# A nanobody against an anti-anti-sigma factor, one side chain at a time

Our target is an anti-anti-sigma factor from Gammaproteobacteria: MNSGKILAAEYDRIPVLKLVGDVRVLMSSTIDNYFHTLYSRAILDAMIVDLSETRGIDSTALGLLAKMAIQLRNRFNVKPSIISTNPDITKILKGMSFDIIFDIVEEPFAEEAEFGELNPISEPDEAIKKKVIVAHQALMTLSEENKLEFQDLVSALKNN

We start from this nanobody: QVQLVESGGGLVQPGGSLRLSCAASGRILFYFNMGWFRQDPGKEREFVAALIKVDGSTAYADSVKGRFTISRDNAKNTLYLQMNNPKPEDTAVYYCARFRALGDPGDEESYEYWGQGTQVTVSS

Here is the predicted structure of the unmutated complex.
């Protein structure tokens, strides 16, 4: 089983988050915590999510990316970029209307950045469930198609 | 370090055209807001045009609207200013720079990493 990695770097004051391998719900707490560090910055002029080594990404991780993009737009007037060189991943992103909230870049990130792995964060199941709900609510805001796709899942999660 | 280099300046006839380029090390240009300013000797810099990343919109000084066009070529990592139908009052040193996401495109104080400039002279 391929486990995912969450790498971060800073290039020319641009925070770069790189997701490697299969990105699943168990990584959501680490990803979301990293995004909260962005919101605390005094200045943020750009942000990059590098998916060039992503083999798979679930809807919770996509929802956390969407939530982050909405927050950066509101707080900093920033539209973040996604690097996606795998056409299967690019198709998923465009199918979720990510081109509205991200600039999708289909060329690799050509800069040499010093990536470090983020420390894993473990949270109780209740906290992870709340993140799953919030992530899917963020996806639902992007299009009517996304709303119809996820509204029953969100309702089911809230009723448990 | 970010370095921006302008080129393409020179002598142009009124009513002609000229295309200025702004190049950067790396692919930095398409991650940031970018703009063009111009300056006569002894005067303050004057806003010309901006490309705003968040929505892809452009802004222009009233004096250049309809004549100048800002654009970006991501494959070449180059910002352009196409100057059509230039007038003698467009004679200046032209600078490119990036500006703060929360900055006003017309506010010089929002800009950083100013290039060296390229001289444009429109013959009278």

The site centres on target strands carrying Ile14, Ile48, Ser81, Asp103 and Val105. The binder's CDR1 lies across them, CDR2 reaches toward Arg73 and Lys79, and CDR3 meets Asp12, Arg13, Asp45 and Phe76. Numbering runs sequentially along each chain, with no antibody scheme.

Every structure and outcome here is a computer prediction, untested by experiment. Each candidate makes one change to the parent, our best design so far.

## Around the three binding loops

Let's begin with R100K. In CDR3, Arg100 forms a salt bridge with target Asp45, rests against Ile43 and lies near the similarly charged Arg13. The candidate comes out far behind in the prediction, with no reliable placement on the target. Lysine keeps the charge, so arginine's reach or its broad, flat tip probably matters.

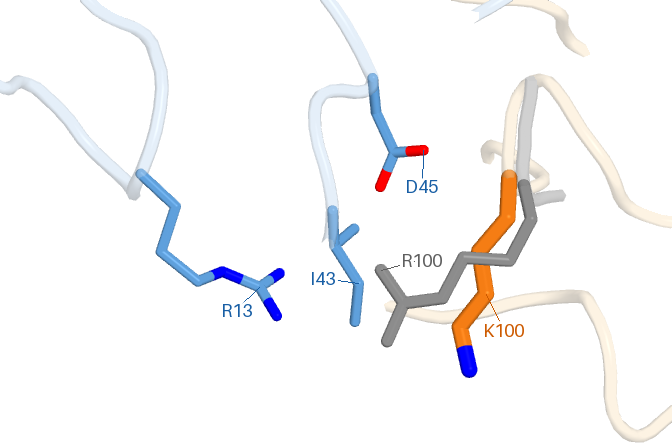
R100K beside target Arg13, Ile43 and Asp45, with the old side chain gray, the new one orange and target residues blue. Only one of the repeated predictions is pictured each time, with dashes for its possible hydrogen bonds; the description keeps to bonds found in a majority of the models.

In CDR2, V54L changes a valine nestled against target Arg73, Asn77 and Lys79. It underperforms in silico. Leucine touches the same residues, while binder Ile28 gains contact with target Ile14 and binder Tyr113 hydrogen-bonds to target Arg13. These contacts don't explain the setback.

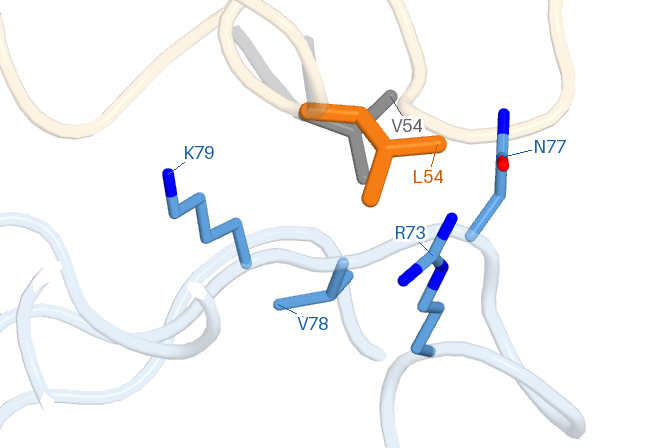
V54L among target Arg73, Asn77, Val78 and Lys79.

F30R takes us to CDR1, where Phe30 leans on target Val105. This candidate comes out ahead in the prediction and becomes the parent. Arg30 keeps the Val105 contact and adds salt bridges to target Asp103 and Glu107, although binder Lys53 loses its hydrogen bond to the backbone of target Lys79. Arginine plausibly suits a greasy spot flanked by acids, offering a hydrocarbon stem and a positive tip.

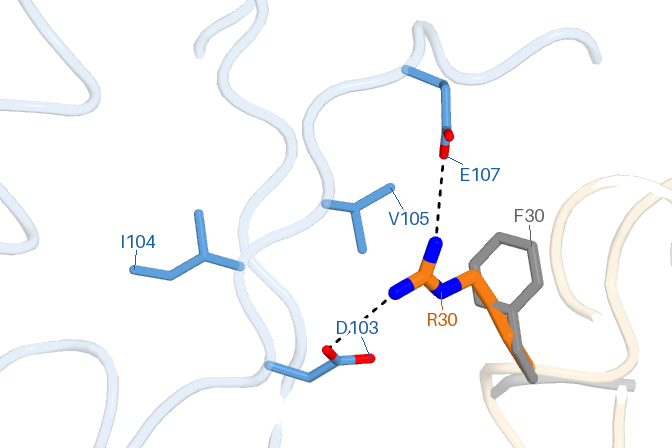
F30R with target Asp103, Ile104, Val105 and Glu107.

## CDR3 at target Phe76 and Asp45

Now consider L102V, which shortens a leucine lying against target Phe76. The prediction puts it behind the parent. Valine still reaches the ring, but perhaps covers it less well.

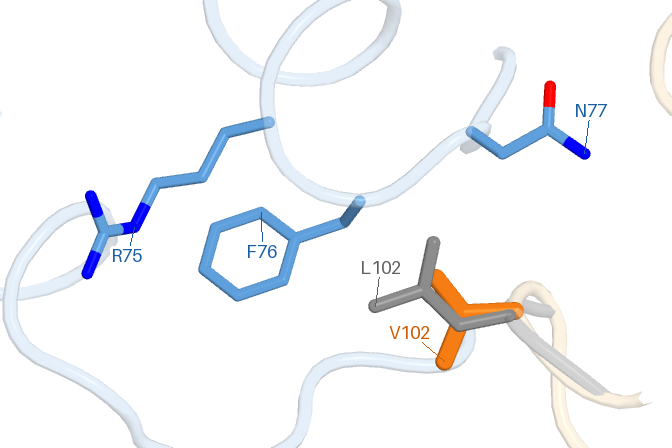
L102V near target Arg75, Phe76 and Asn77.

R100A removes most of the side chain that meets target Ile43 and Asp45, along with its charge near Arg13. In silico, it underperforms badly, and no convincing complex emerges. Any relief from charge repulsion seems outweighed by losing arginine's contacts.

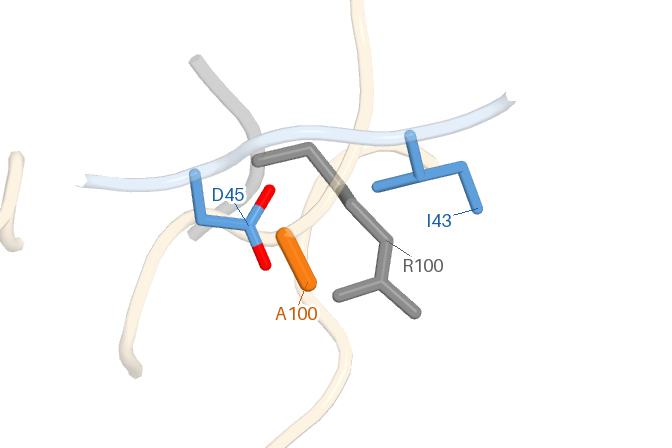
R100A with target Ile43 and Asp45.

With L102I, the residue touching target Phe76 keeps its size but branches differently. The candidate comes out behind in the prediction. Isoleucine contacts both Phe76 and Asn77 on the target. Like valine, it branches next to the backbone, which may fit here less comfortably than leucine's shape.

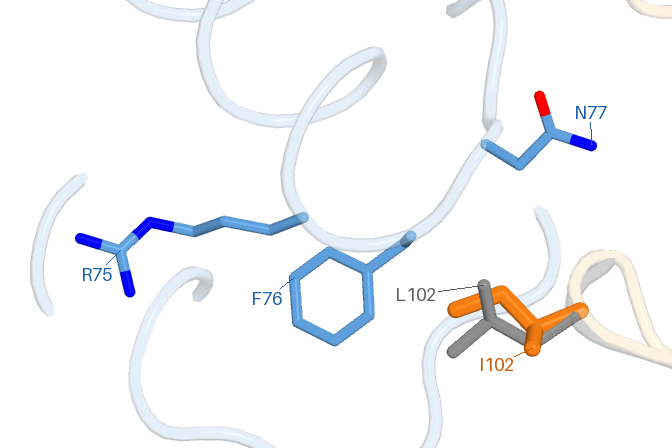
L102I beside target Arg75, Phe76 and Asn77.

## CDR2 at target Arg73 and Lys79

V54W puts a large aromatic group where valine meets target Arg73, Asn77 and Lys79. The parent outperforms it in silico. Tryptophan keeps Arg73 and Lys79 but trades Asn77 for Val78, and binder Arg27 picks up target Ala110. Taken with leucine, this suggests that extra bulk fits poorly.

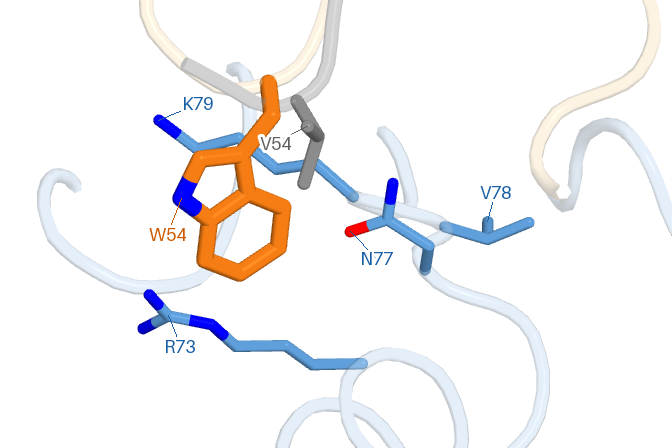
V54W among target Arg73, Asn77, Val78 and Lys79.

V54Q offers that valine's neighbours a polar amide instead. This one lands far behind in the prediction. Glutamine retains only target Arg73, though binder Arg27 again reaches target Ala110. The likely preference is for a compact, nonpolar group, despite the charged residues nearby.

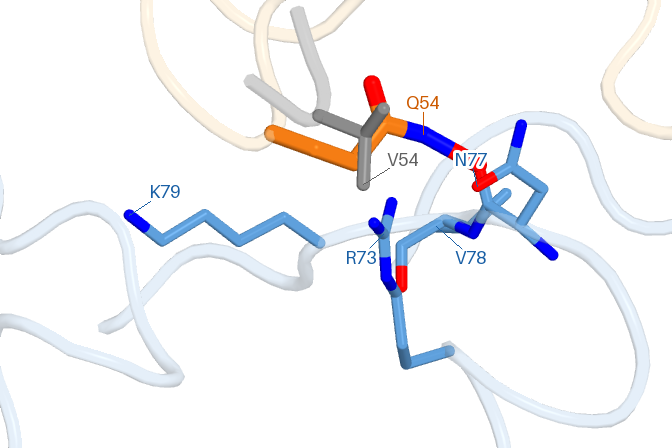
V54Q with target Arg73, Asn77, Val78 and Lys79.

## The face formed by the target's strands

Y31W enlarges a CDR1 ring that sits against target Ile48, Ser81 and Phe109. It underperforms by a wide margin in silico. The binder's position becomes too uncertain to read contacts from, but tryptophan may be the wrong shape for this largely hydrophobic patch.

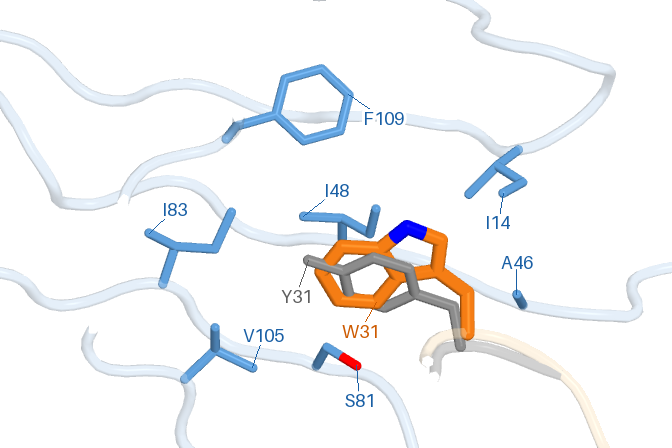
Y31W amid target Ile14, Ala46, Ile48, Ser81, Ile83, Val105 and Phe109.

Next, R30K replaces the arginine that pairs with target Asp103 and Glu107 and touches Val105. In the prediction, it comes out behind. Lysine holds only the Glu107 salt bridge. Elsewhere, binder Ile28 meets target Ile14, and binder Lys53 regains its bond to the Lys79 backbone. Arginine's longer, forked side chain apparently spans this patch better.

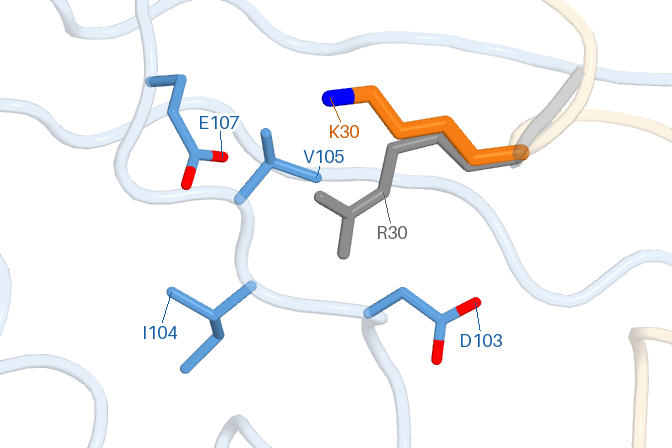
R30K alongside target Asp103, Ile104, Val105 and Glu107.

K53Y changes the CDR2 lysine that hydrogen-bonds to target Ser81 and pairs with Asp103. The candidate falls far behind in the prediction and has no dependable binding arrangement. Tyrosine cannot supply the salt bridge, and its ring may also crowd the site.

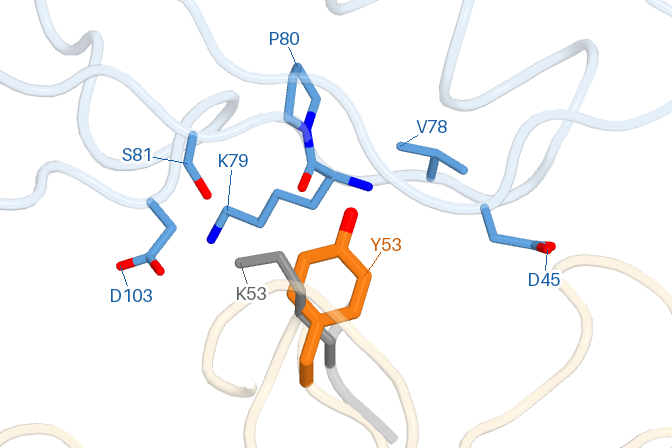
K53Y, overlaid on the parent's pose, with target Asp45, Val78, Lys79, Pro80, Ser81 and Asp103.

Back in CDR1, F32L removes a ring that contacts target Ile14, Asp45 and Ala46. It outperforms the parent in silico, so we carry it forward with F30R. Leucine only grazes Ile14 and Ala46, while binder Ile28 now settles against Ile14. Perhaps the smaller residue lets the loop seat better. Notice that binder Arg100 loses its salt bridge to target Asp45, so that bridge alone is unlikely to explain arginine's value there.

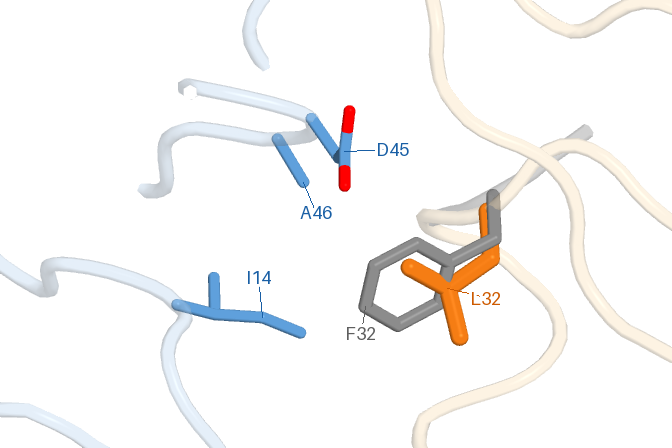
F32L next to target Ile14, Asp45 and Ala46.

Y31L makes a similar change next door, at the tyrosine touching target Ile48, Ser81 and Phe109. The prediction leaves it far behind, without a trustworthy placement. Since both larger and smaller replacements fare poorly, tyrosine's particular shape, and possibly its hydroxyl, seems important.

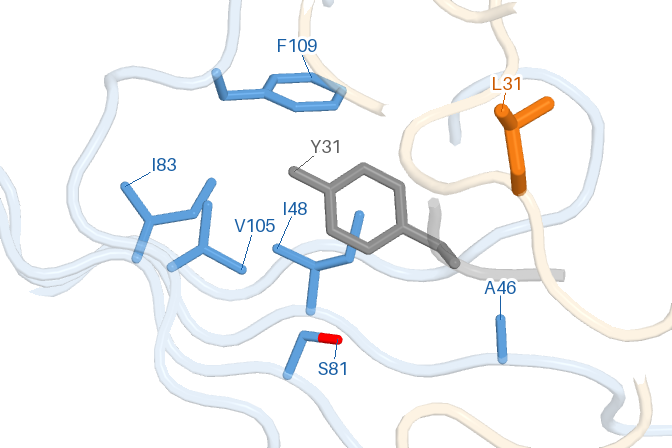
Y31L, overlaid on the parent's pose, with target Ala46, Ile48, Ser81, Ile83, Val105 and Phe109.

## The target loops at Asp12 and Glu111

Y113W changes a CDR3 tyrosine that, in this parent, rests on target Arg13 and hydrogen-bonds to it. The two designs come out about level in the prediction, and the parent stays. Tryptophan contacts target Asp12 instead. Binder Arg98 switches its salt bridge from Asp12 to Asp45, and binder Ile28 trades Asp12 for Phe109. Binder Leu32 closes on target Ile14, while binder Arg30 loses its bridge to Glu107. The gains and losses may simply cancel.

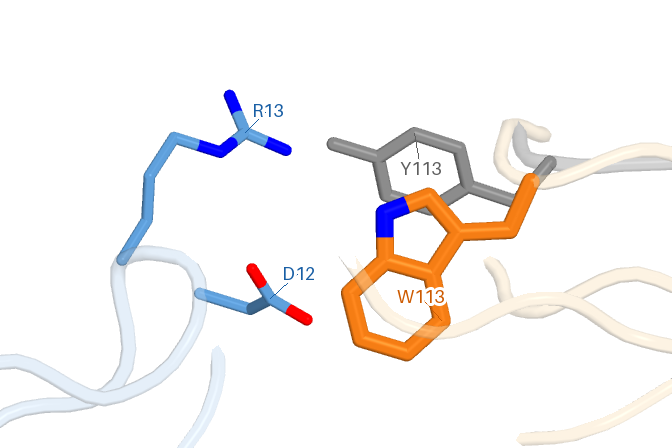
Y113W beside target Asp12 and Arg13.

R27Y alters a CDR1 residue that makes a backbone hydrogen bond to target Glu111. In silico it performs much like the parent, which we keep. Tyrosine preserves that bond and lies against target Ala110 and Glu111, while binder Leu32 touches Ile14 more fully. A backbone bond needs no particular side chain, which may explain the tolerance.

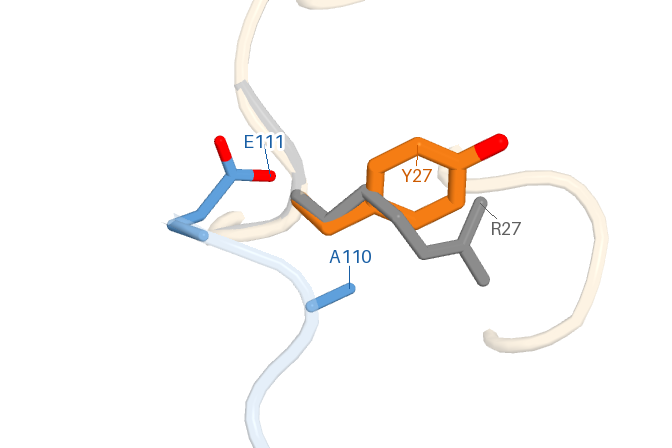
R27Y with target Ala110 and Glu111.

## The interface as a whole

The best design, F30R+F32L, comes out far ahead of the start in the prediction, with a confidently modelled interface: QVQLVESGGGLVQPGGSLRLSCAASGRILRYLNMGWFRQDPGKEREFVAALIKVDGSTAYADSVKGRFTISRDNAKNTLYLQMNNPKPEDTAVYYCARFRALGDPGDEESYEYWGQGTQVTVSS

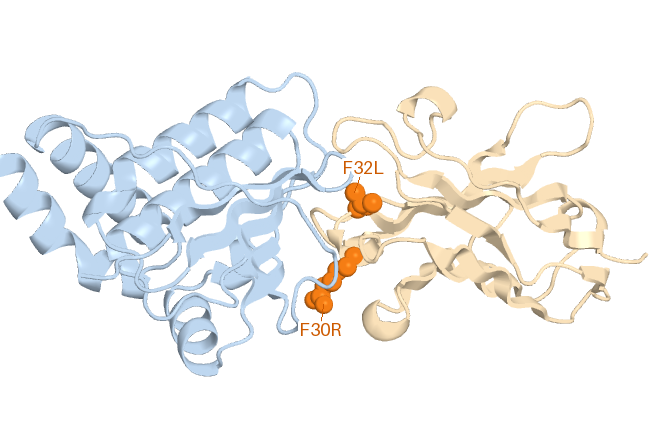
The final complex, with the target pale blue, the binder pale orange and the side chains changed by F30R+F32L as orange spheres.

So what does this target want? On its strands, the predictions favor binder Tyr31 against Ile48, Ser81 and Phe109, with positive charge nearby. Binder Arg30 spans target Asp103, Val105 and Glu107, and binder Lys53 engages Ser81 and Asp103. At binder position 32, leucine is preferred to phenylalanine, even though it touches less.

Around that centre, they favor a compact valine at binder position 54, leucine at 102 against target Phe76, and arginine at 100 beside target Asp45. Binder positions 27 and 113 each tolerate the aromatic replacement tried, without clear benefit.

The predictions argue against bulk or a polar amide at 54, tyrosine at 53, and tryptophan or leucine at 31. They also discourage changes that look conservative: lysine for arginine at 30 or 100, and isoleucine or valine at 102. At those positions, the modelled interface asks for a particular shape as well as the matching chemistry.